Editing a nanobody against a STAS/SEC14 domain protein

The target is a STAS/SEC14 domain-containing protein from unclassified Syntrophorhabdus.

Target sequence: MAFHISTVKAEGFITIIISGNMTKKDAQAIFQEIIEEVRRSKPDRVLVDLRNSKGRPGIASTYMMVRDYPINTPRVKTAIVDLEENKEFTLFYESVAVNWGYPTRCFDSIDEAEKWLRSGTTP

Starting nanobody, numbered sequentially along the chain: QVQLQESGGGLVQAGGSLRLSCAASGTDLSDYVSGWYRQAPGKERELVAGISNDIPYRYADSVKGRFTISRDNAKNTVYLQMNSLKPEDTAVYYCAVTRWRYVGIRDNDPYWGQGTQVTVSS

Structure prediction before any mutation:
Amino acid sequence: MAFHISTVKAEGFITIIISGNMTKKDAQAIFQEIIEEVRRSKPDRVLVDLRNSKGRPGIASTYMMVRDYPINTPRVKTAIVDLEENKEFTLFYESVAVNWGYPTRCFDSIDEAEKWLRSGTTP
Amino acid sequence: QVQLQESGGGLVQAGGSLRLSCAASGTDLSDYVSGWYRQAPGKERELVAGISNDIPYRYADSVKGRFTISRDNAKNTVYLQMNSLKPEDTAVYYCAVTRWRYVGIRDNDPYWGQGTQVTVSS
Repeated sequence: MAFHISTVKAEGFITIIISGNMTKKDAQAIFQEIIEEVRRSKPDRVLVDLRNSKGRPGIASTYMMVRDYPINTPRVKTAIVDLEENKEFTLFYESVAVNWGYPTRCFDSIDEAEKWLRSGTTP
Repeated sequence: QVQLQESGGGLVQAGGSLRLSCAASGTDLSDYVSGWYRQAPGKERELVAGISNDIPYRYADSVKGRFTISRDNAKNTVYLQMNSLKPEDTAVYYCAVTRWRYVGIRDNDPYWGQGTQVTVSS
């Protein structure tokens, strides 16, 4: 099953919306697309919305994916929004990503994700 | 080929309501992420509300709790219900759609409607 991406740029955010069924290899492809978009658009903040998609990589696949991110991967503030049913994945991904130095948090609420993305701006 | 026709704009007193419609032709809206944008004179166009399939993914802070985006795939139409309207909501409102794309394909430019004027008097 193929998955699809849509990118919406607004208000200093890039919002990347994913739909369809994800296989193990699809998670890596999604990451590459996000990184390419970040390099091209150079956004201040990224919101990734996974709520339209199904399937998540397992623990080992998630760890290896983050471990194998290229050394020059951009460190942009990123919120990930997913459904509560996927919290095993999102809690683990956030933990691994933060451990590797990525400013990433996961949410089951779009409003909380947006609030976090706007926070921390130095006055 | 993608054509978007906005309707439902007009003049309304503060506190009133309007419902904007965006009817699509030449395509199926299920192939797109849809949004309502607005542009007031002298300002940049801003995203007001966005919907992916049937899940709203964005509301501008200034409209939260007052505006609701929805989509009716059977009518191939995106709606924006605007309640408790304020003079600062005065703008041209545009419908836009962005294609769902496969990984590696770069064509993600939105298609735009021609806009509908909303004027809120005090």

All structures and binding outcomes here are computed, and none is measured.

Q: What does Arg58Tyr do in the nanobody's CDR2?

A: Computed binding goes up. The arginine forms salt bridges with target Glu11 and Glu114, but also sits near the like-charged Arg118. Tyrosine gives up the bridges, keeps contact with target Phe13 and Glu114, and adds Ala10. A neutral ring probably suits this partly hydrophobic patch and eases the repulsion. Although binder Gly104 and Asn108 lose hydrogen bonds, the variant becomes the incumbent, the best design so far.

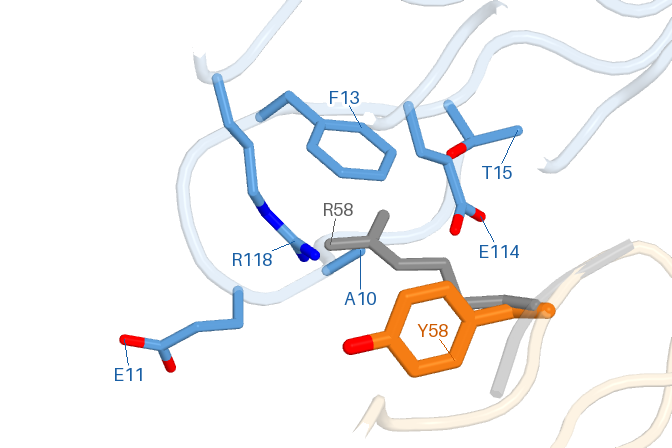
Arg58Tyr near target Ala10, Glu11, Phe13, Glu114 and Arg118, with the old side chain gray, the new one orange and target residues blue. Only one of the repeated predictions is pictured each time, with dashes for its possible hydrogen bonds; only those that persist from model to model count as bonds in the text.

Q: How does Val103Ala fare in CDR3?

A: It raises computed binding and is carried forward. Alanine touches target Phe3 and Glu33 just as valine does. Binder Gly104 regains its backbone hydrogen bond to Glu33, while binder Arg101 loses its salt bridge to that residue. The smaller side chain may let the loop settle more comfortably.

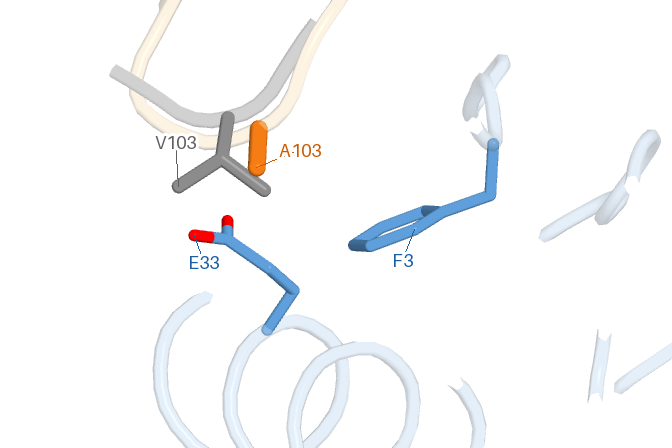
Val103Ala with target Phe3 and Glu33.

Q: What comes of Thr98Ile in CDR3?

A: Computed binding stays about level. Threonine only grazes target Ser6 and Thr7, whereas isoleucine rests against Val8. The hydrophobic pairing brings no clear benefit, and the incumbent stands.

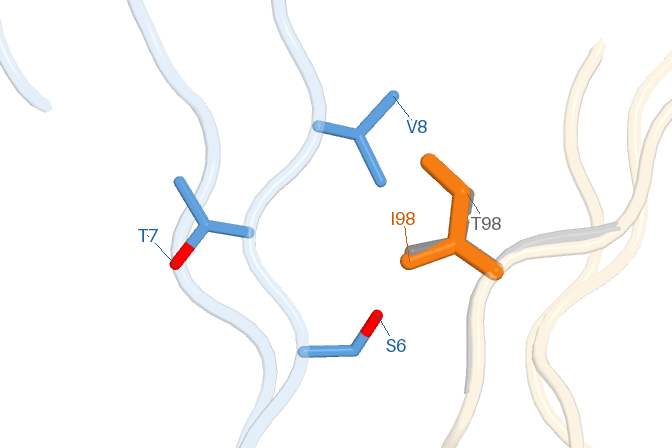
Thr98Ile with target Ser6, Thr7 and Val8.

Q: And Arg101Thr, further along CDR3?

A: Computed binding goes down sharply. The arginine lies against target Ile5, hydrogen-bonds to Thr7 and forms a salt bridge with Glu37, though Arg40 is nearby. Threonine keeps the backbone pairing with Ile5 and adds a hydrogen bond there, but loses those other contacts, probably because it is short and uncharged. Binder Trp100 also loses touch with target Ile18. The edit is dropped.

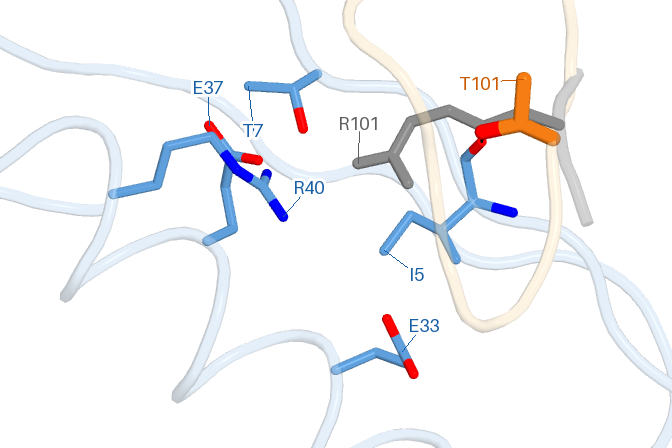
Arg101Thr with target Ile5, Thr7, Glu33, Glu37 and Arg40.

Q: What happens with Trp100Leu in CDR3?

A: Computed binding falls a long way, so tryptophan stays. Its broad ring covers target His4, Ile5, Ser6, Ile17, Ile18, Ser19 and Asn52, while leucine reaches only His4. Binder Ser52 also loses its contacts with target Ile17 and Asn52. Leucine is hydrophobic but seems too small to span these strands.

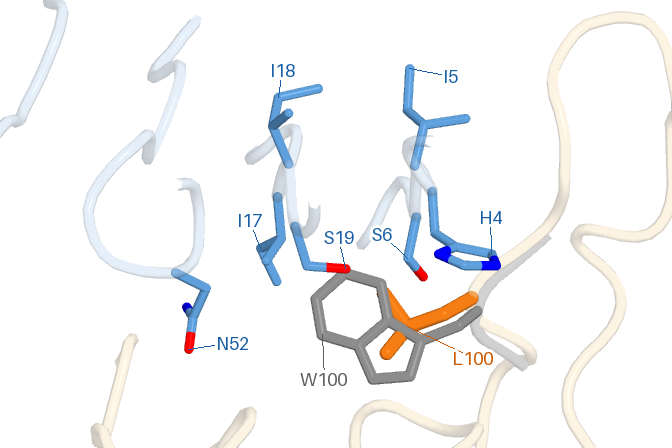
Trp100Leu with target His4, Ile5, Ser6, Ile17, Ile18, Ser19 and Asn52.

Q: Where does Arg101His lead?

A: To a large drop in computed binding. Histidine keeps both the backbone pairing and the packing with target Ile5, but misses Thr7 and Glu37. Binder Arg106 picks up a salt bridge to Glu37 without rescuing the variant. The incumbent keeps Arg101, whose reach and charge appear to matter.

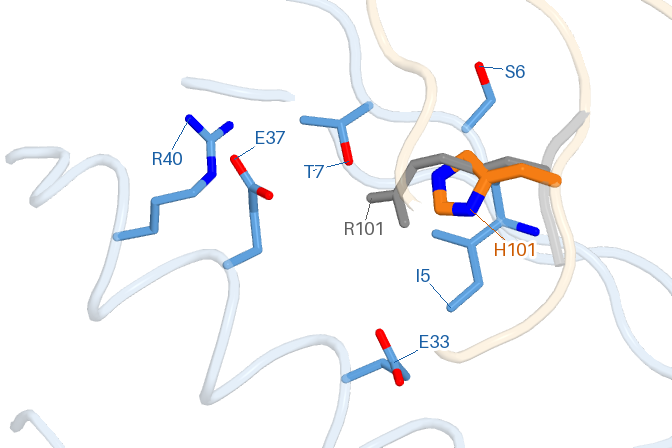
Arg101His with target Ile5, Ser6, Thr7, Glu33, Glu37 and Arg40.

Q: What is the effect of Arg99Tyr in CDR3?

A: Computed binding goes down steeply, and the edit is discarded. Both side chains only skim target Ile5 and Ser6, and binder Arg101 even gains a salt bridge with target Glu33. The contacts do not explain the loss.

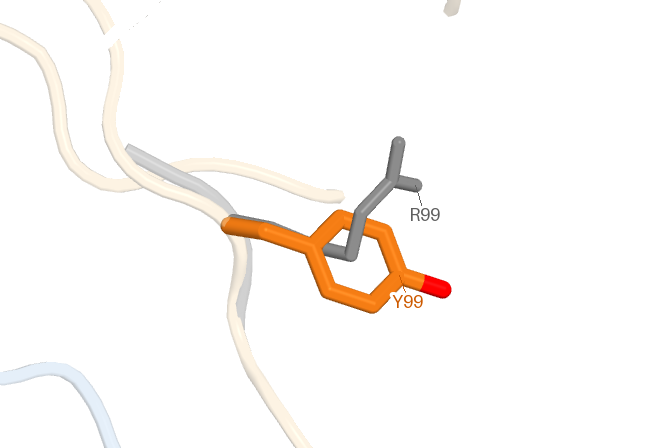
Arg99Tyr, with no target residue close enough to draw.

Q: What about Ser52Ala in CDR2?

A: Computed binding goes up, making this variant the incumbent. Serine touches target Ile17 and hydrogen-bonds to target Asn52, and alanine keeps only the Ile17 contact. A methyl group may suit that hydrophobic neighbor better than a hydroxyl, which is costly to strip of water.

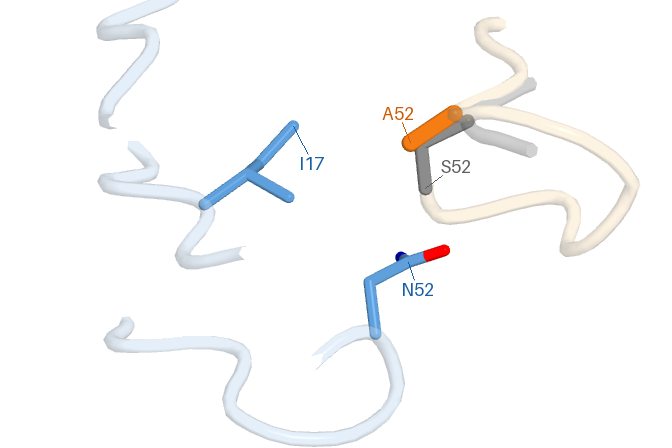
Ser52Ala with target Ile17 and Asn52.

Q: How does Tyr59Asn in CDR2 turn out?

A: Computed binding goes down heavily, and the variant cannot be placed on the target with confidence. The tyrosine merely brushes target Glu114, so direct contact explains little. Its ring may support the nanobody's own structure, and it is retained.

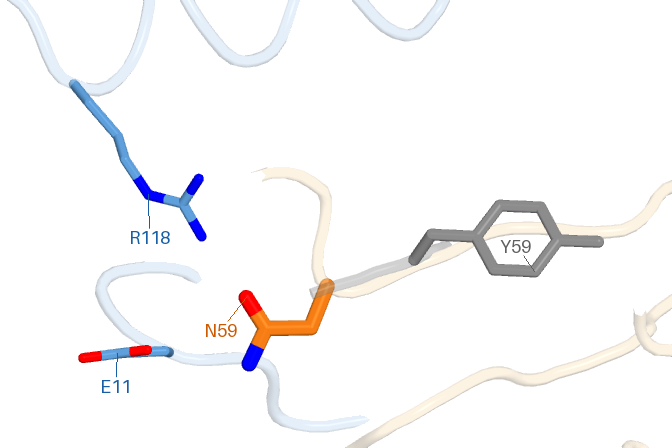
Tyr59Asn laid onto the incumbent's pose, with target Glu11 and Arg118.

Q: What does Trp100Leu do now that the binder carries Ala52?

A: It lowers computed binding again, though less severely. Leucine touches only target Ser6, in place of tryptophan's spread across the strands. Binder Ala52 loses target Ile17, and binder Asp61 loses a salt bridge with target Arg118. Tryptophan stays, apparently helping to seat its neighbors too.

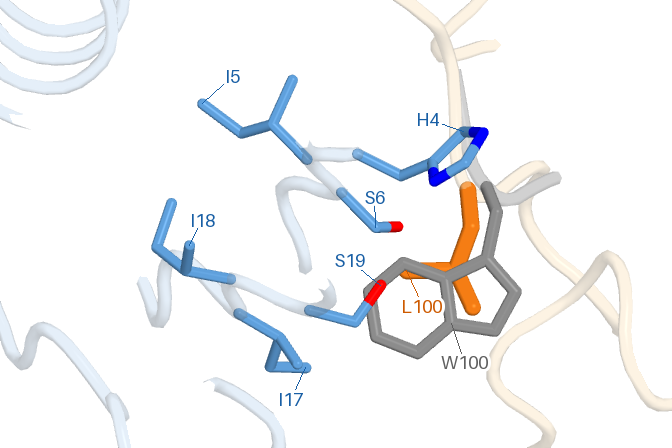
Trp100Leu with target His4, Ile5, Ser6, Ile17, Ile18 and Ser19.

Q: What follows from Arg101Ala?

A: A steep fall in computed binding. Only the backbone hydrogen bond to target Ile5 survives, without the side-chain contacts to Ile5, Thr7 and Glu37, and binder Trp100 loses target Ile18. Threonine, histidine and alanine all keep the backbone pairing yet fare much worse, which points to the arginine side chain. The incumbent is unchanged.

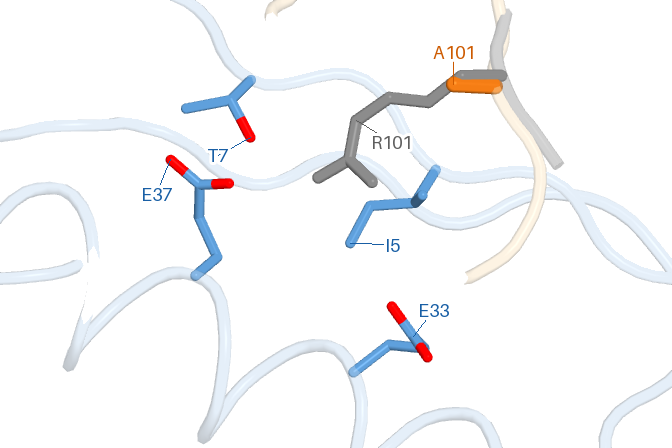
Arg101Ala with target Ile5, Thr7, Glu33 and Glu37.

Q: How does Arg99Ser compare with the incumbent?

A: Computed binding goes down, and arginine is kept. The serine variant gains a backbone hydrogen bond to target Ser6, which arginine hardly contacts. Since both a large and a small replacement lose ground, Arg99 may help shape CDR3, though the interface contacts cannot confirm that.

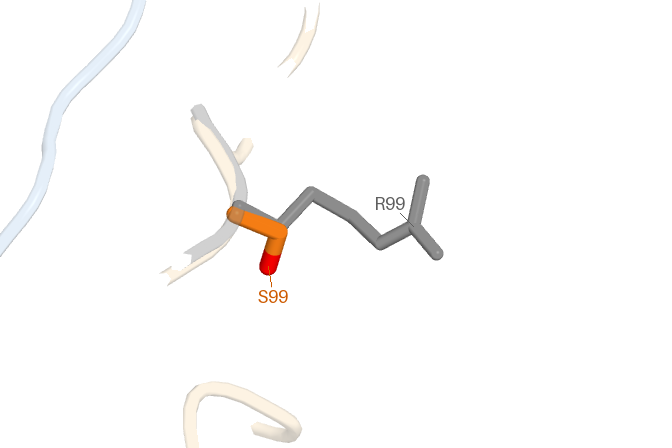
Arg99Ser, with no target residue near enough to be shown.

Q: What does Gly104Ile bring to CDR3?

A: Lower computed binding, so it is set aside. Glycine's backbone hydrogen-bonds to target Glu33, while isoleucine makes no consistent contact with the target. The bridge from binder Asp61 to target Arg118 also goes. A branched side chain may prevent a loop shape that glycine allows.

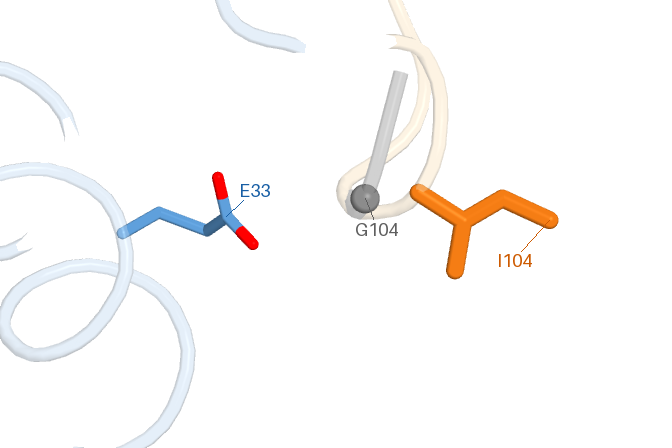
Gly104Ile with target Glu33.

Q: What is the result of Val33Tyr in CDR1?

A: Computed binding drops sharply, and no reliable binding arrangement emerges. Valine fits against target Ser6 and Ile17, which binder Trp100 also touches. There is probably no room for a tyrosine ring, and valine remains.

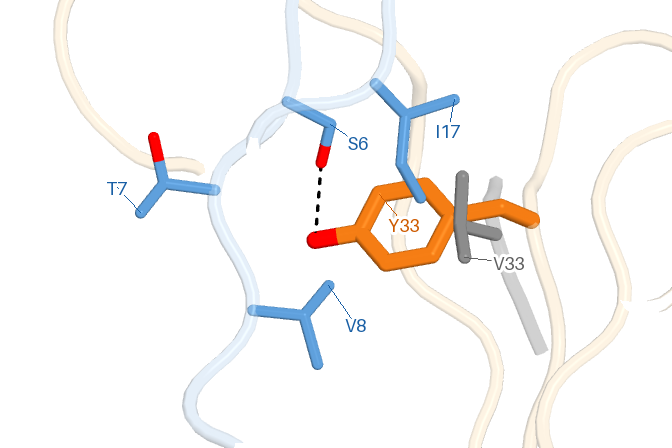
Val33Tyr with target Ser6, Thr7, Val8 and Ile17.

Q: What happens with Asn108Leu in CDR3?

A: Computed binding goes down, and the incumbent holds. Asparagine sits loosely beside target Thr7, Glu37 and Arg40, and leucine finds no lasting contact, perhaps because these surroundings are polar. Binder Tyr102 gains a hydrogen bond to target His4, and binder Asp107 bridges to target Arg40 while nearing the like-charged Glu37. Binder Trp100 loses target Ile18.

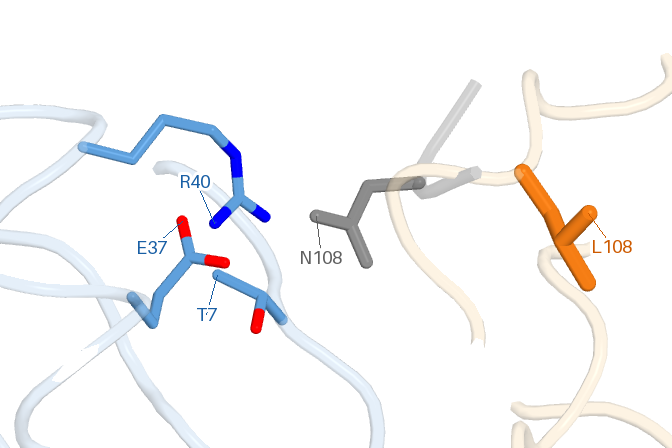
Asn108Leu with target Thr7, Glu37 and Arg40.

The best design overall combines Arg58Tyr, Val103Ala and Ser52Ala. Its computed binding is far above that of the start, and its interface is predicted with confidence.

Final sequence: QVQLQESGGGLVQAGGSLRLSCAASGTDLSDYVSGWYRQAPGKERELVAGIANDIPYYYADSVKGRFTISRDNAKNTVYLQMNSLKPEDTAVYYCAVTRWRYAGIRDNDPYWGQGTQVTVSS

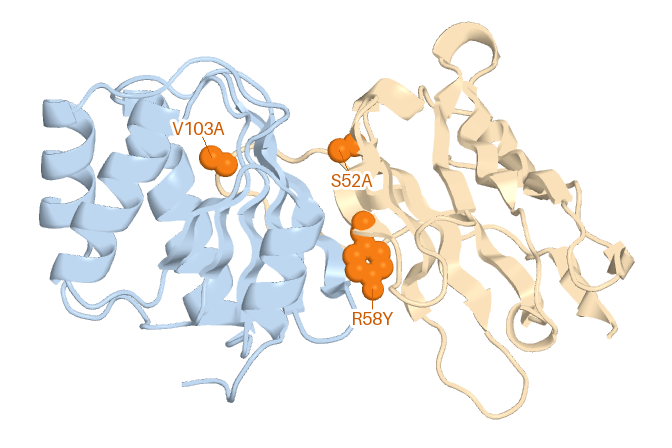
The whole final complex, with the target pale blue, the binder pale orange and the side chains that differ from the start as orange spheres.

For this target, the predictions favor a CDR3 anchored by Trp100 and Arg101. Binder position 100 needs a broad aromatic ring across the target's strands at His4 to Ser6 and Ile17 to Ser19. Position 101 needs a long, positive side chain that reaches target Thr7 and Glu37 while its backbone pairs with Ile5.

Around that anchor, the predictions favor compact binder residues: Val33 and Ala52 against target Ile17, Ala103 by target Phe3, and Gly104 by target Glu33. At binder position 58 they prefer a neutral aromatic, lying against target Ala10 and Phe13, to arginine.

They argue against shrinking binder positions 100 or 101, adding bulk at 33 or 104, and putting leucine at 108. Binder Tyr59 and Arg99 are also best kept despite their faint contacts. An extra hydrogen bond or salt bridge does not by itself signal better computed binding here, since each retained edit gives one up.